Side-chain chemistry at a nanobody interface with a DUF2185 protein

A surface that mixes hydrocarbon, exposed backbone and charge poses a problem for a binder, which must bury nonpolar groups without leaving polar ones short of water or partners. The site studied here, on a DUF2185 domain-containing protein from Comamonadaceae, was such a surface, formed largely by strands and loops. Every structure and outcome below reflects a computed picture of the interface, and none was measured in a laboratory.

The target sequence, possibly one domain of the protein, was: MTWNFLQPRNLAVITTNRVVAGENEVLHVSHDEDDGGWQFLDGAAFAEADALVVGLGRMIDSDPTLAELADLPEGFVAKRRSKSDAWVRERRV

The starting nanobody was: DVQLVESGGGLVNPGGSLRLSCAASGRTFSINQMGWFRQAPGKEREFVVAITRNGIILDAVSLEGRFTISRDNAKNTVYLQINSLRPEDTAVYYCASSTVTVLNDGGRLFPRFYWGQGTLVTVSS

Co-folded model of the target and the binder:
């Protein structure tokens, strides 16, 4: 499989326990302007205790459709209604 | 804050096993996960394995289960069992913990990482 991100597979990124458990899909992705960090979220409400830090490679291996976002610029978010829908990108306001 | 102390590193023969320990102290109630990273000479630090507050194990796929994490909640300690050691496993192994804060401005997450001093594992022929 080709790695398309500029960041390495071991970059620390944020997700949630529901996403890791396979209970919810990743539907909201952000590439943060402040620290260059990435978040892979399901769009649902969650508590601080639900947040997890994983490697970027683990997220892509779990859901290859996330690889499309390798060129998402800092300060942008991408959202989709379901795993089968196209991503919609917008600048975070 | 959180302090982490690793122990258990050393020199081992190929095919051998080693058990690393990491004891956490301080504000341990705020820890979302604890885990292990490693850094071989001249390479970037890489994720090995972690265990979450809820007991979910997060593995690096490339290590194919040779690394097993366990936790002793009474001691705030995690252990890394390394089996079938190979020369490419030679590295400094770092214990790491993370806490995550949700920012008020729409749920952005802000991670904070705490690292131990590292413990050297050397696999010789």
């Amino acid at each position: 499989m080709t790695w398309n991100f500029l960041q390495p597979r071991n970059l620390a990124v944020i997700t949630t326990n529901r996403v890791v458990a396979g209970e919810n899909e990743v539907l909201h992705v952000s590439h943060d302007e402040d620290d260059g960090g990435w978040q892979f979220l399901d769009g649902a409400a969650f508590a601080e205790a639900d947040a997890l830090v994983v490697g970027l490679g683990r997220m892509i291996d779990s859901d290859p459709t996330l690889a499309e976002l390798a060129d998402l610029p800092e300060g942008f978010v991408a959202k989709r209604r379901s795993k089968s829908d196209a991503w919609v990108r917008e600048r975070r306001v | 804050d959180v302090q982490l102390v690793e122990s258990g590193g050393g020199l081992v023969n190929p095919g051998g096993s080693l058990r690393l320990s990491c004891a956490a102290s301080g504000r341990t109630f705020s820890i979302n996960q604890m885990g292990w990273f490693r850094q071989a000479p001249g390479k970037e630090r890489e994720f090995v394995v972690a265990i979450t507050r809820n007991g979910i194990i997060l593995d690096a796929v490339s290590l194919e289960g040779r690394f097993t994490i366990s936790r002793d909640n009474a001691k705030n300690t995690v252990y890394l069992q390394i089996n079938s050691l190979r020369p490419e496993d030679t590295a400094v192994y770092y214990c790491a913990s993370s806490t995550v804060t949700v920012l008020n401005d729409g749920g952005r997450l802000f991670p904070r990482f705490y690292w131990g001093q590292g413990t050297l594992v050397t696999v010789s022929s």

Residues were numbered sequentially along each chain, without an antibody numbering scheme. Each trial was made from, and compared with, the best design up to that point, called the parent sequence.

The first trial made T101Y and G107R in the binder's third complementarity-determining region (CDR3), where Thr101 grazed target Glu48 and Gly107 grazed target Gln39. The pair was computed to be favorable and was kept. Tyr101 still only brushed Glu48, and Arg107 lay lightly against target Gln39 and Arg92, which explained little. The benefit may have been indirect, since binder framework residues Phe37 and Glu46 gained contacts with target Ala12 and Asn10, respectively.

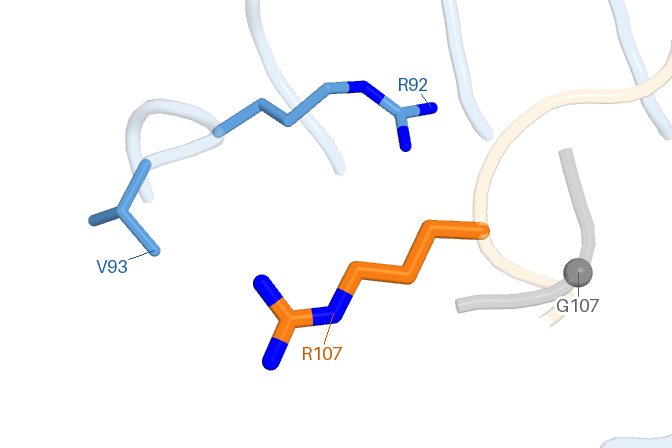
G107R near target Arg92 and Val93, with the old side chain gray, the new one orange and target residues blue. Each close-up shows one of several predicted models, with close polar atoms joined by dashes; the discussion ignores those that don't recur across predictions.

The second trial combined R107D, R108L and L109V in CDR3. Arg107 was peripheral, but Arg108 formed salt bridges with target Asp32 and Asp34, and Leu109 nestled among target Ile14, Gln39, Leu41 and Phe46. Predicted affinity fell sharply, and the binder could not be placed reliably. Removing positive charge near two carboxylates and shortening a packed side chain were both plausible causes.

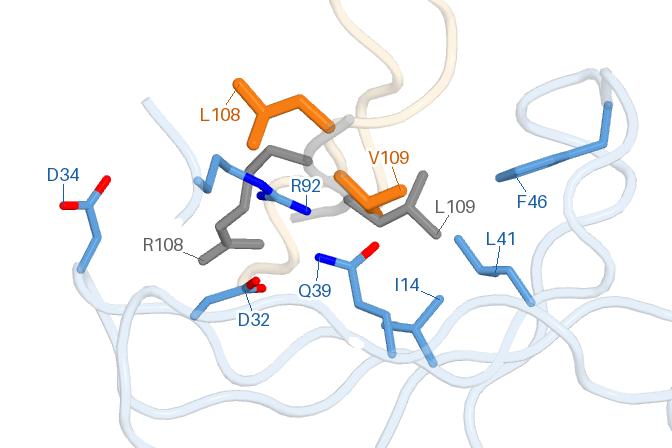
L109V and R108L with target Ile14, Asp32, Asp34, Leu41 and Phe46.

The third trial changed only that packed leucine, through L109D. The calculation disfavored it and gave no dependable binding geometry. A carboxylate was probably too costly to strip of water among target Ile14, Leu41 and Phe46.

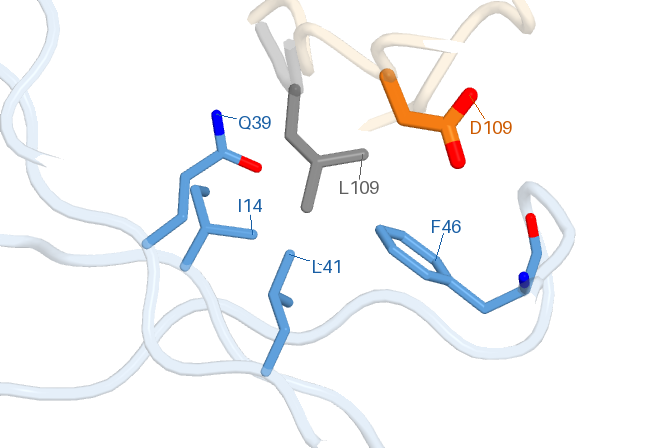
L109D with target Ile14, Gln39, Leu41 and Phe46.

V100I and F113S followed in the fourth trial. In CDR3, Val100 had rested on target Ile14 and Ala51, and Phe113 on target Val53. The pair was computed to be strongly unfavorable. The resulting arrangement was uncertain, so a poor fit of isoleucine could not be distinguished from lost packing at position 113.

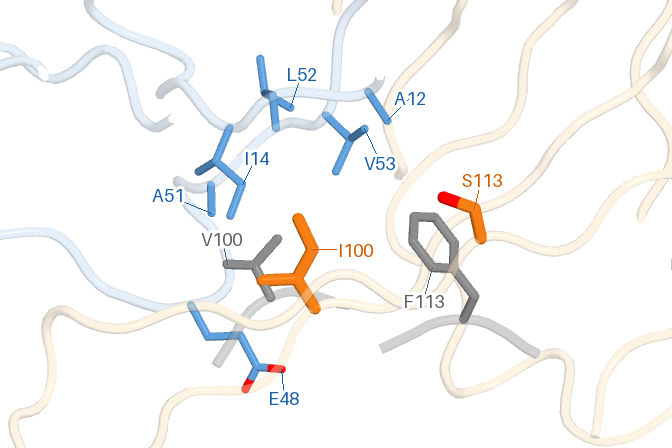
V100I and F113S with target Ala12, Ile14, Ala51 and Val53.

The fifth trial introduced R107H, R108N and F110L. Of these CDR3 residues only Arg108, paired with the target aspartates, was firmly engaged; Phe110 skimmed target Ile14 and Asp35. Predicted affinity fell, and no trustworthy complex emerged. Loss of the salt bridges was a likely contributor, though any of the three substitutions could have mattered.

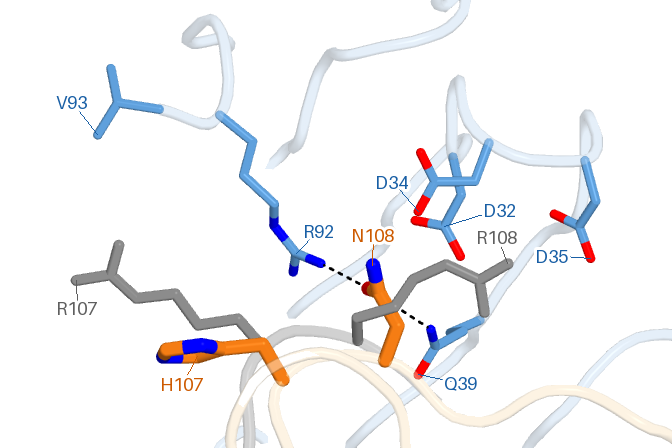
R108N and R107H with target Asp32, Asp34, Gln39 and Arg92.

In the sixth trial, G106L replaced a CDR3 glycine with no lasting target contact, and L109F replaced the leucine on the nonpolar patch around target Ile14. Predicted affinity rose, and both entered the parent sequence. Phe109 retained target Ile14, Leu41 and Phe46 and the backbone hydrogen bond to Gln39, while also reaching Thr16 and Ala51. The Leu106 backbone hydrogen-bonded to target Arg92. Fuller coverage by the ring and the added bond may both have helped.

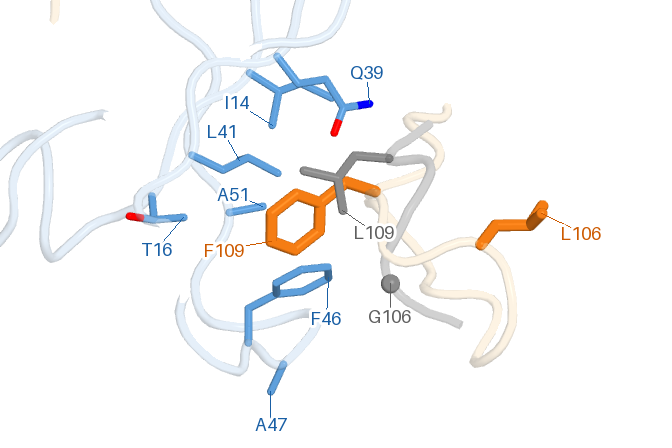
L109F and G106L with target Ile14, Thr16, Leu41, Phe46 and Ala51.

The seventh trial tested F110L alone, at a residue then just grazing target Asp34. It was disfavored by the calculation. Leu110 made the same faint contact, leaving the result unexplained, although the ring may have supported the shape of CDR3.

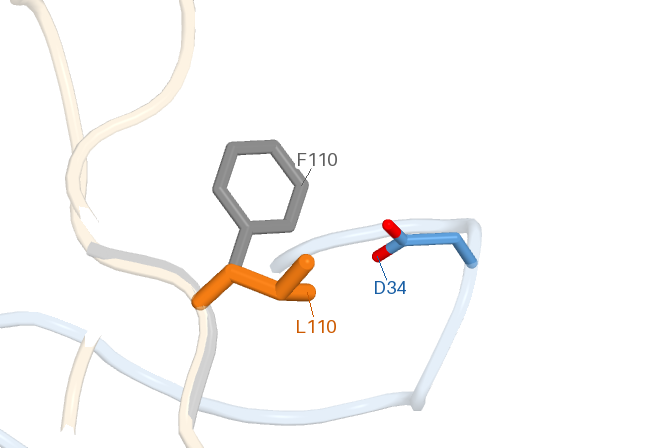
F110L beside target Asp34.

The eighth trial joined I31E in CDR1 with V100L and P111V in CDR3. Ile31 had no stable target partner, Val100 lay against target Glu48 and Ala51, and Pro111 against target Ile14. The set was computed to be favorable and was carried forward. Leu100 spanned target Ile14, Ala51, Leu52 and Val53, whereas Val111 stayed on Ile14 and Glu31 remained free. Leucine's longer reach was the most visible explanation, but it was not tested separately.

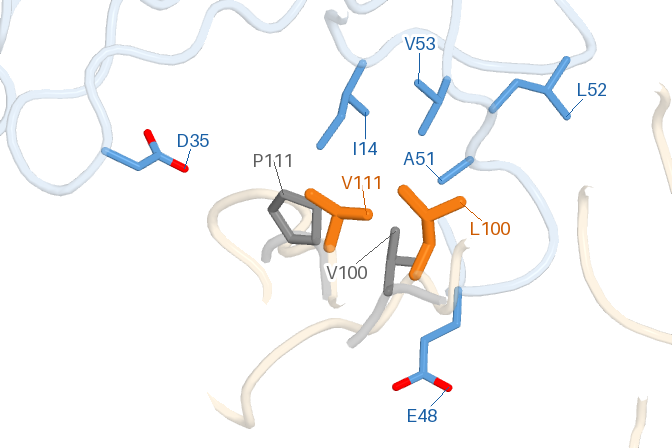
V100L and P111V with target Ile14, Ala51, Leu52 and Val53.

The ninth trial comprised L58T in CDR2 and R112K and F113Y in CDR3. Leu58 had covered target Val20, Leu52 and Val54, Phe113 met target Val53, and Arg112 had no persistent contact. Predicted affinity was essentially unchanged, so the parent sequence stood. Thr58 kept Val54 and hydrogen-bonded to the Val53 backbone, Tyr113 touched the target only lightly, and Lys112 stayed clear. The new bond may have roughly offset the lost packing.

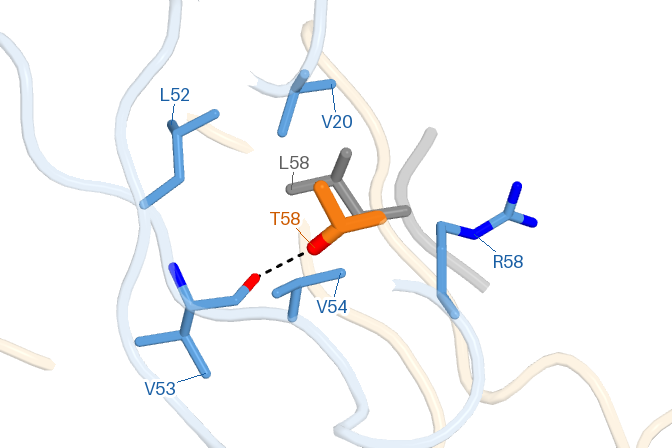
L58T with target Val20, Leu52, Val53 and Val54.

L58T returned in the tenth trial, alongside V102P and N104P in CDR3. Val102 had contacted target Phe46 and Glu48, bonding to the latter through its own backbone, while Asn104 had no regular partner. The calculation favored this combination, which became the parent sequence. Thr58 again bonded to the target Val53 backbone. Pro102, lacking an amide hydrogen, gave up the bond to Glu48 but added target Ala47, and Pro104 stayed off the target. Binder Gln33 gained a hydrogen bond to the target Ala51 backbone, and binder Leu106 settled against target Arg92. The prolines may have stiffened CDR3 in a suitable shape, although no substitution was isolated.

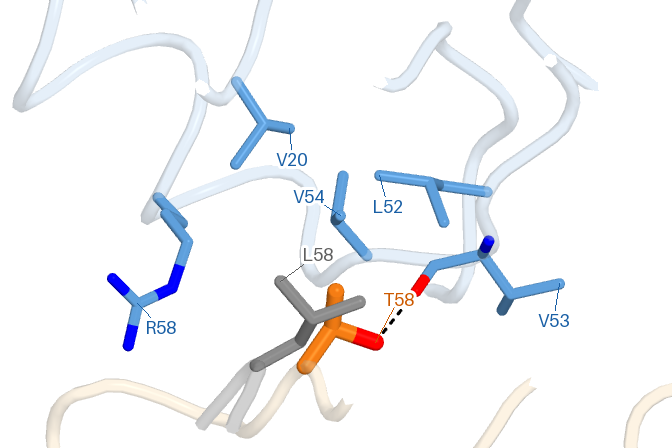
L58T beside target Leu52, Val53, Val54 and Arg58.

The eleventh trial made L106W and R108N. Leu106 had held target Arg92, and Arg108 bridged target Asp32 and Asp34 despite lying near the positive charge of Arg92. Predicted affinity fell steeply. Trp106 lost Arg92 and merely brushed target Phe46, while Asn108 hydrogen-bonded to target Ser30 and Asp32. Neutral bonds were probably a poor exchange for salt bridges, and the bulky indole may have added to the cost.

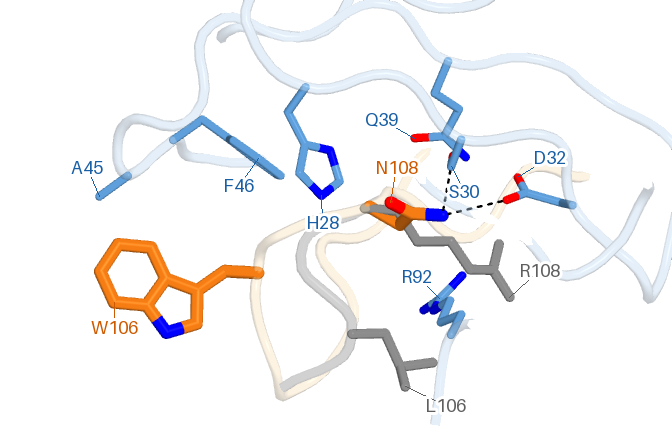
R108N and L106W with target Ser30, Asp32, Phe46 and Arg92.

In the twelfth trial, T58D, P102V and L106Y altered residues that respectively engaged target Val53 and Val54, the stretch from Phe46 to Glu48, and Arg92. The result was computed to be highly unfavorable. Asp58 formed a salt bridge with target Arg58 and bonded to the target backbone at Gly55 instead of Val53. Val102 recovered its bond to Glu48, but Tyr106 left Arg92. Binder Asp59 lost its own bridge to target Arg58, so the new ion pair probably added little to set against the losses.

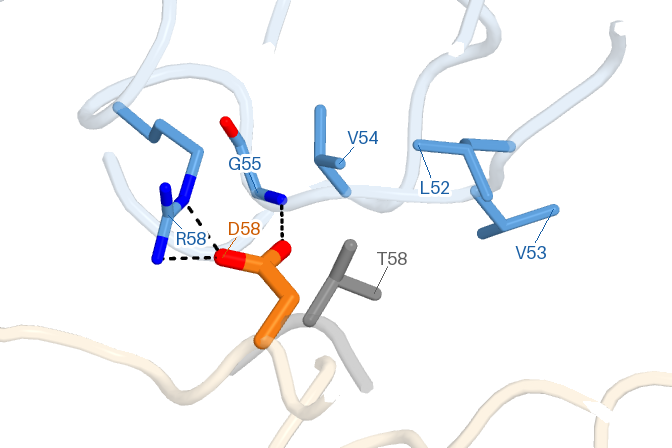
T58D with target Val53, Val54, Gly55 and Arg58.

The thirteenth trial combined R53S in CDR2 with S98R and P102L in CDR3. Binder Arg53 and Ser98 had only skirted target Glu48 and Val53, respectively, while Pro102 lay along target Phe46 to Glu48. The calculation strongly disfavored the set. Ser53 disengaged, Arg98 bonded to the target Ala51 backbone, and Leu102 kept the proline's partners. Binder Gln33 lost its bond to Ala51, and Leu100 and Phe109 each lost some packing, suggesting that the long arginine or a looser loop had disturbed its neighbors.

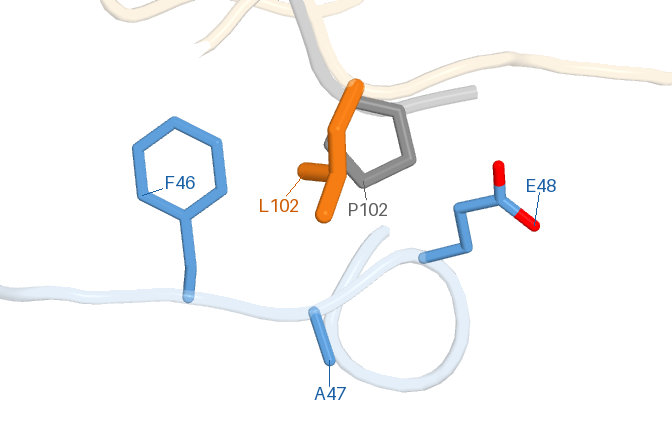
P102L with target Phe46, Ala47 and Glu48.

T58M and P102M made up the fourteenth trial, replacing the threonine bonded to target Val53 and the proline beside target Ala47. Predicted affinity fell by a wide margin. Met58 covered target Val20, Leu52 and Val54, and Met102 kept the proline's contacts while adding a backbone bond to target Glu48. However, the hydrogen bonds from binder positions 58 and 33 to the target backbone disappeared. These losses, and the cost of ordering two flexible side chains, may have outweighed the extra packing.

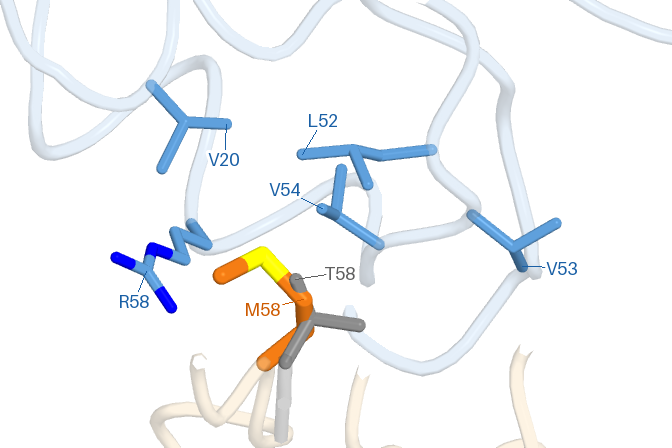
T58M with target Val20, Leu52, Val53 and Val54.

The fifteenth trial placed A50Y and D59Y in CDR2 and F113E in CDR3. Asp59 had paired with target Arg58, Ala50 grazed target Val53, and Phe113 grazed target Ala12 and Val53. Together the substitutions were computed to be very unfavorable. Tyr50 pressed against Val53, but neither Tyr59 nor Glu113 held the target. Crowding, the lost ion pair and an acid near nonpolar surface were all possible causes.

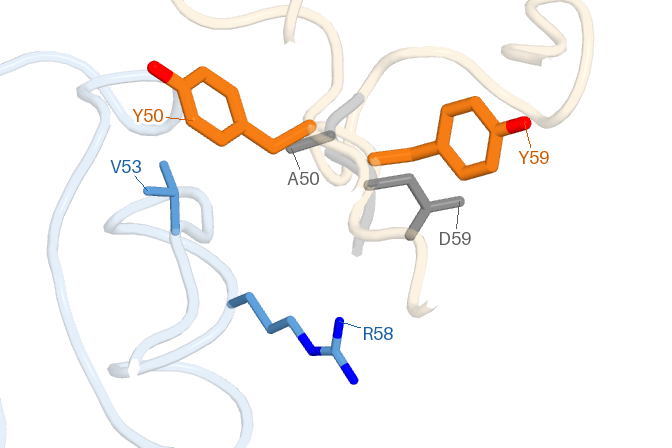
A50Y and D59Y with target Val53 and Arg58.

The sixteenth trial made the single CDR3 substitution S98I, where serine had scarcely reached target Val53. Predicted affinity rose, and the substitution was retained. Ile98 packed against Val53, probably burying hydrocarbon that the small polar serine could not cover. The salt bridge from binder Asp59 to target Arg58 was lost, suggesting that it was dispensable.

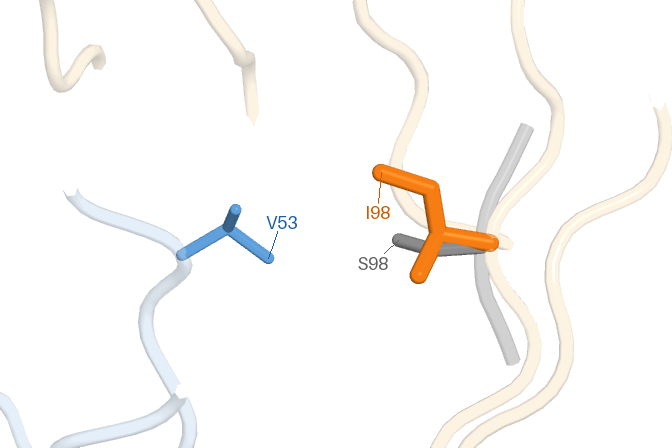
S98I beside target Val53.

In the seventeenth trial, F113K replaced a ring that by then only skimmed target Ala12. The substitution was computed to be neutral and was not adopted. Lys113 made the same marginal contact, so this parent sequence apparently had little need of an aromatic residue there.

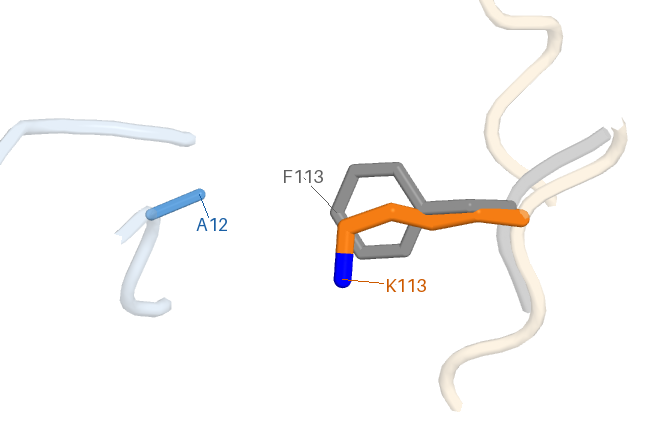
F113K beside target Ala12.

The eighteenth trial brought together P102L, R108Q and F109S, at residues engaging, respectively, the target's Phe46 to Glu48 stretch, its aspartate pair and its nonpolar patch. The calculation heavily disfavored them. Leu102 kept target Phe46 and Ala47, Gln108 formed no salt bridges, and Ser109 hydrogen-bonded to target Gln39 and Arg92 without the ring's packing. Binder Leu106 and Arg107 changed partners, suggesting that CDR3 had rearranged after losing two anchors.

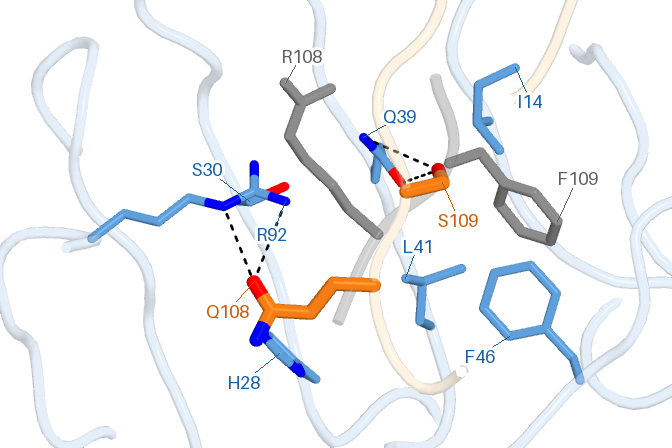
F109S and R108Q with target Ile14, Gln39, Leu41, Phe46 and Arg92.

The best design overall came from the sixteenth trial and had a far higher predicted affinity than the start. It carried I31E, L58T, S98I, V100L, T101Y, V102P, N104P, G106L, G107R, L109F and P111V, and its interface was modelled with confidence.

Its sequence was: DVQLVESGGGLVNPGGSLRLSCAASGRTFSENQMGWFRQAPGKEREFVVAITRNGIITDAVSLEGRFTISRDNAKNTVYLQINSLRPEDTAVYYCASITLYPLPDLRRFFVRFYWGQGTLVTVSS

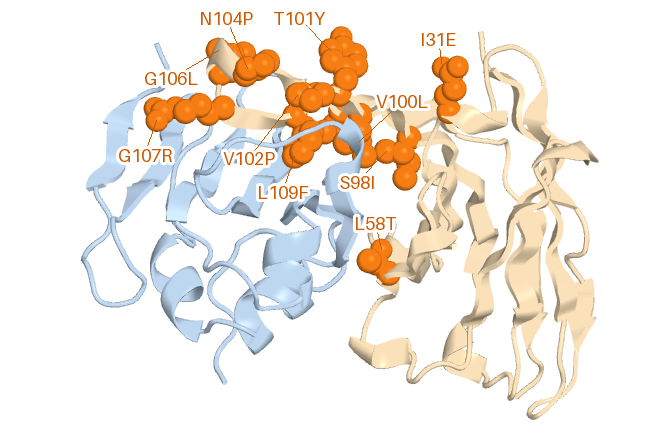
The final complex, with the target pale blue, the binder pale orange and side chains that differ from the start as orange spheres.

The predictions favored a binder whose CDR3 covered the target's nonpolar surface, with Phe109 on the patch of Ile14, Leu41 and Phe46, Leu100 and Val111 against Ile14, and Ile98 on Val53. Of these, only the benefit of Ile98 was isolated. They also favored a positive Arg108 facing target Asp32 and Asp34, Leu106 against target Arg92, prolines at binder positions 102 and 104, and retention of Phe110 despite its slight contact. Outside CDR3, Thr58 and Gln33 supplied neutral hydrogen bonds to the target backbone, Arg53 paired with target Glu48, and framework Phe37, Glu46 and Phe47 engaged the region of target Asn10 and Ala12. Binder position 113 tolerated lysine and, in combination, tyrosine.

The predictions argued against an acid at binder position 109. On the evidence of combined substitutions, they also disfavored small residues there, neutral replacements for Arg108, large aromatics at 106, arginine at 98, and exchanging Thr58 or Pro102 once both were in place. Added hydrogen bonds or packing did not by themselves raise predicted affinity, which tended to improve when coverage grew and the anchors at 108 and 109 stayed engaged.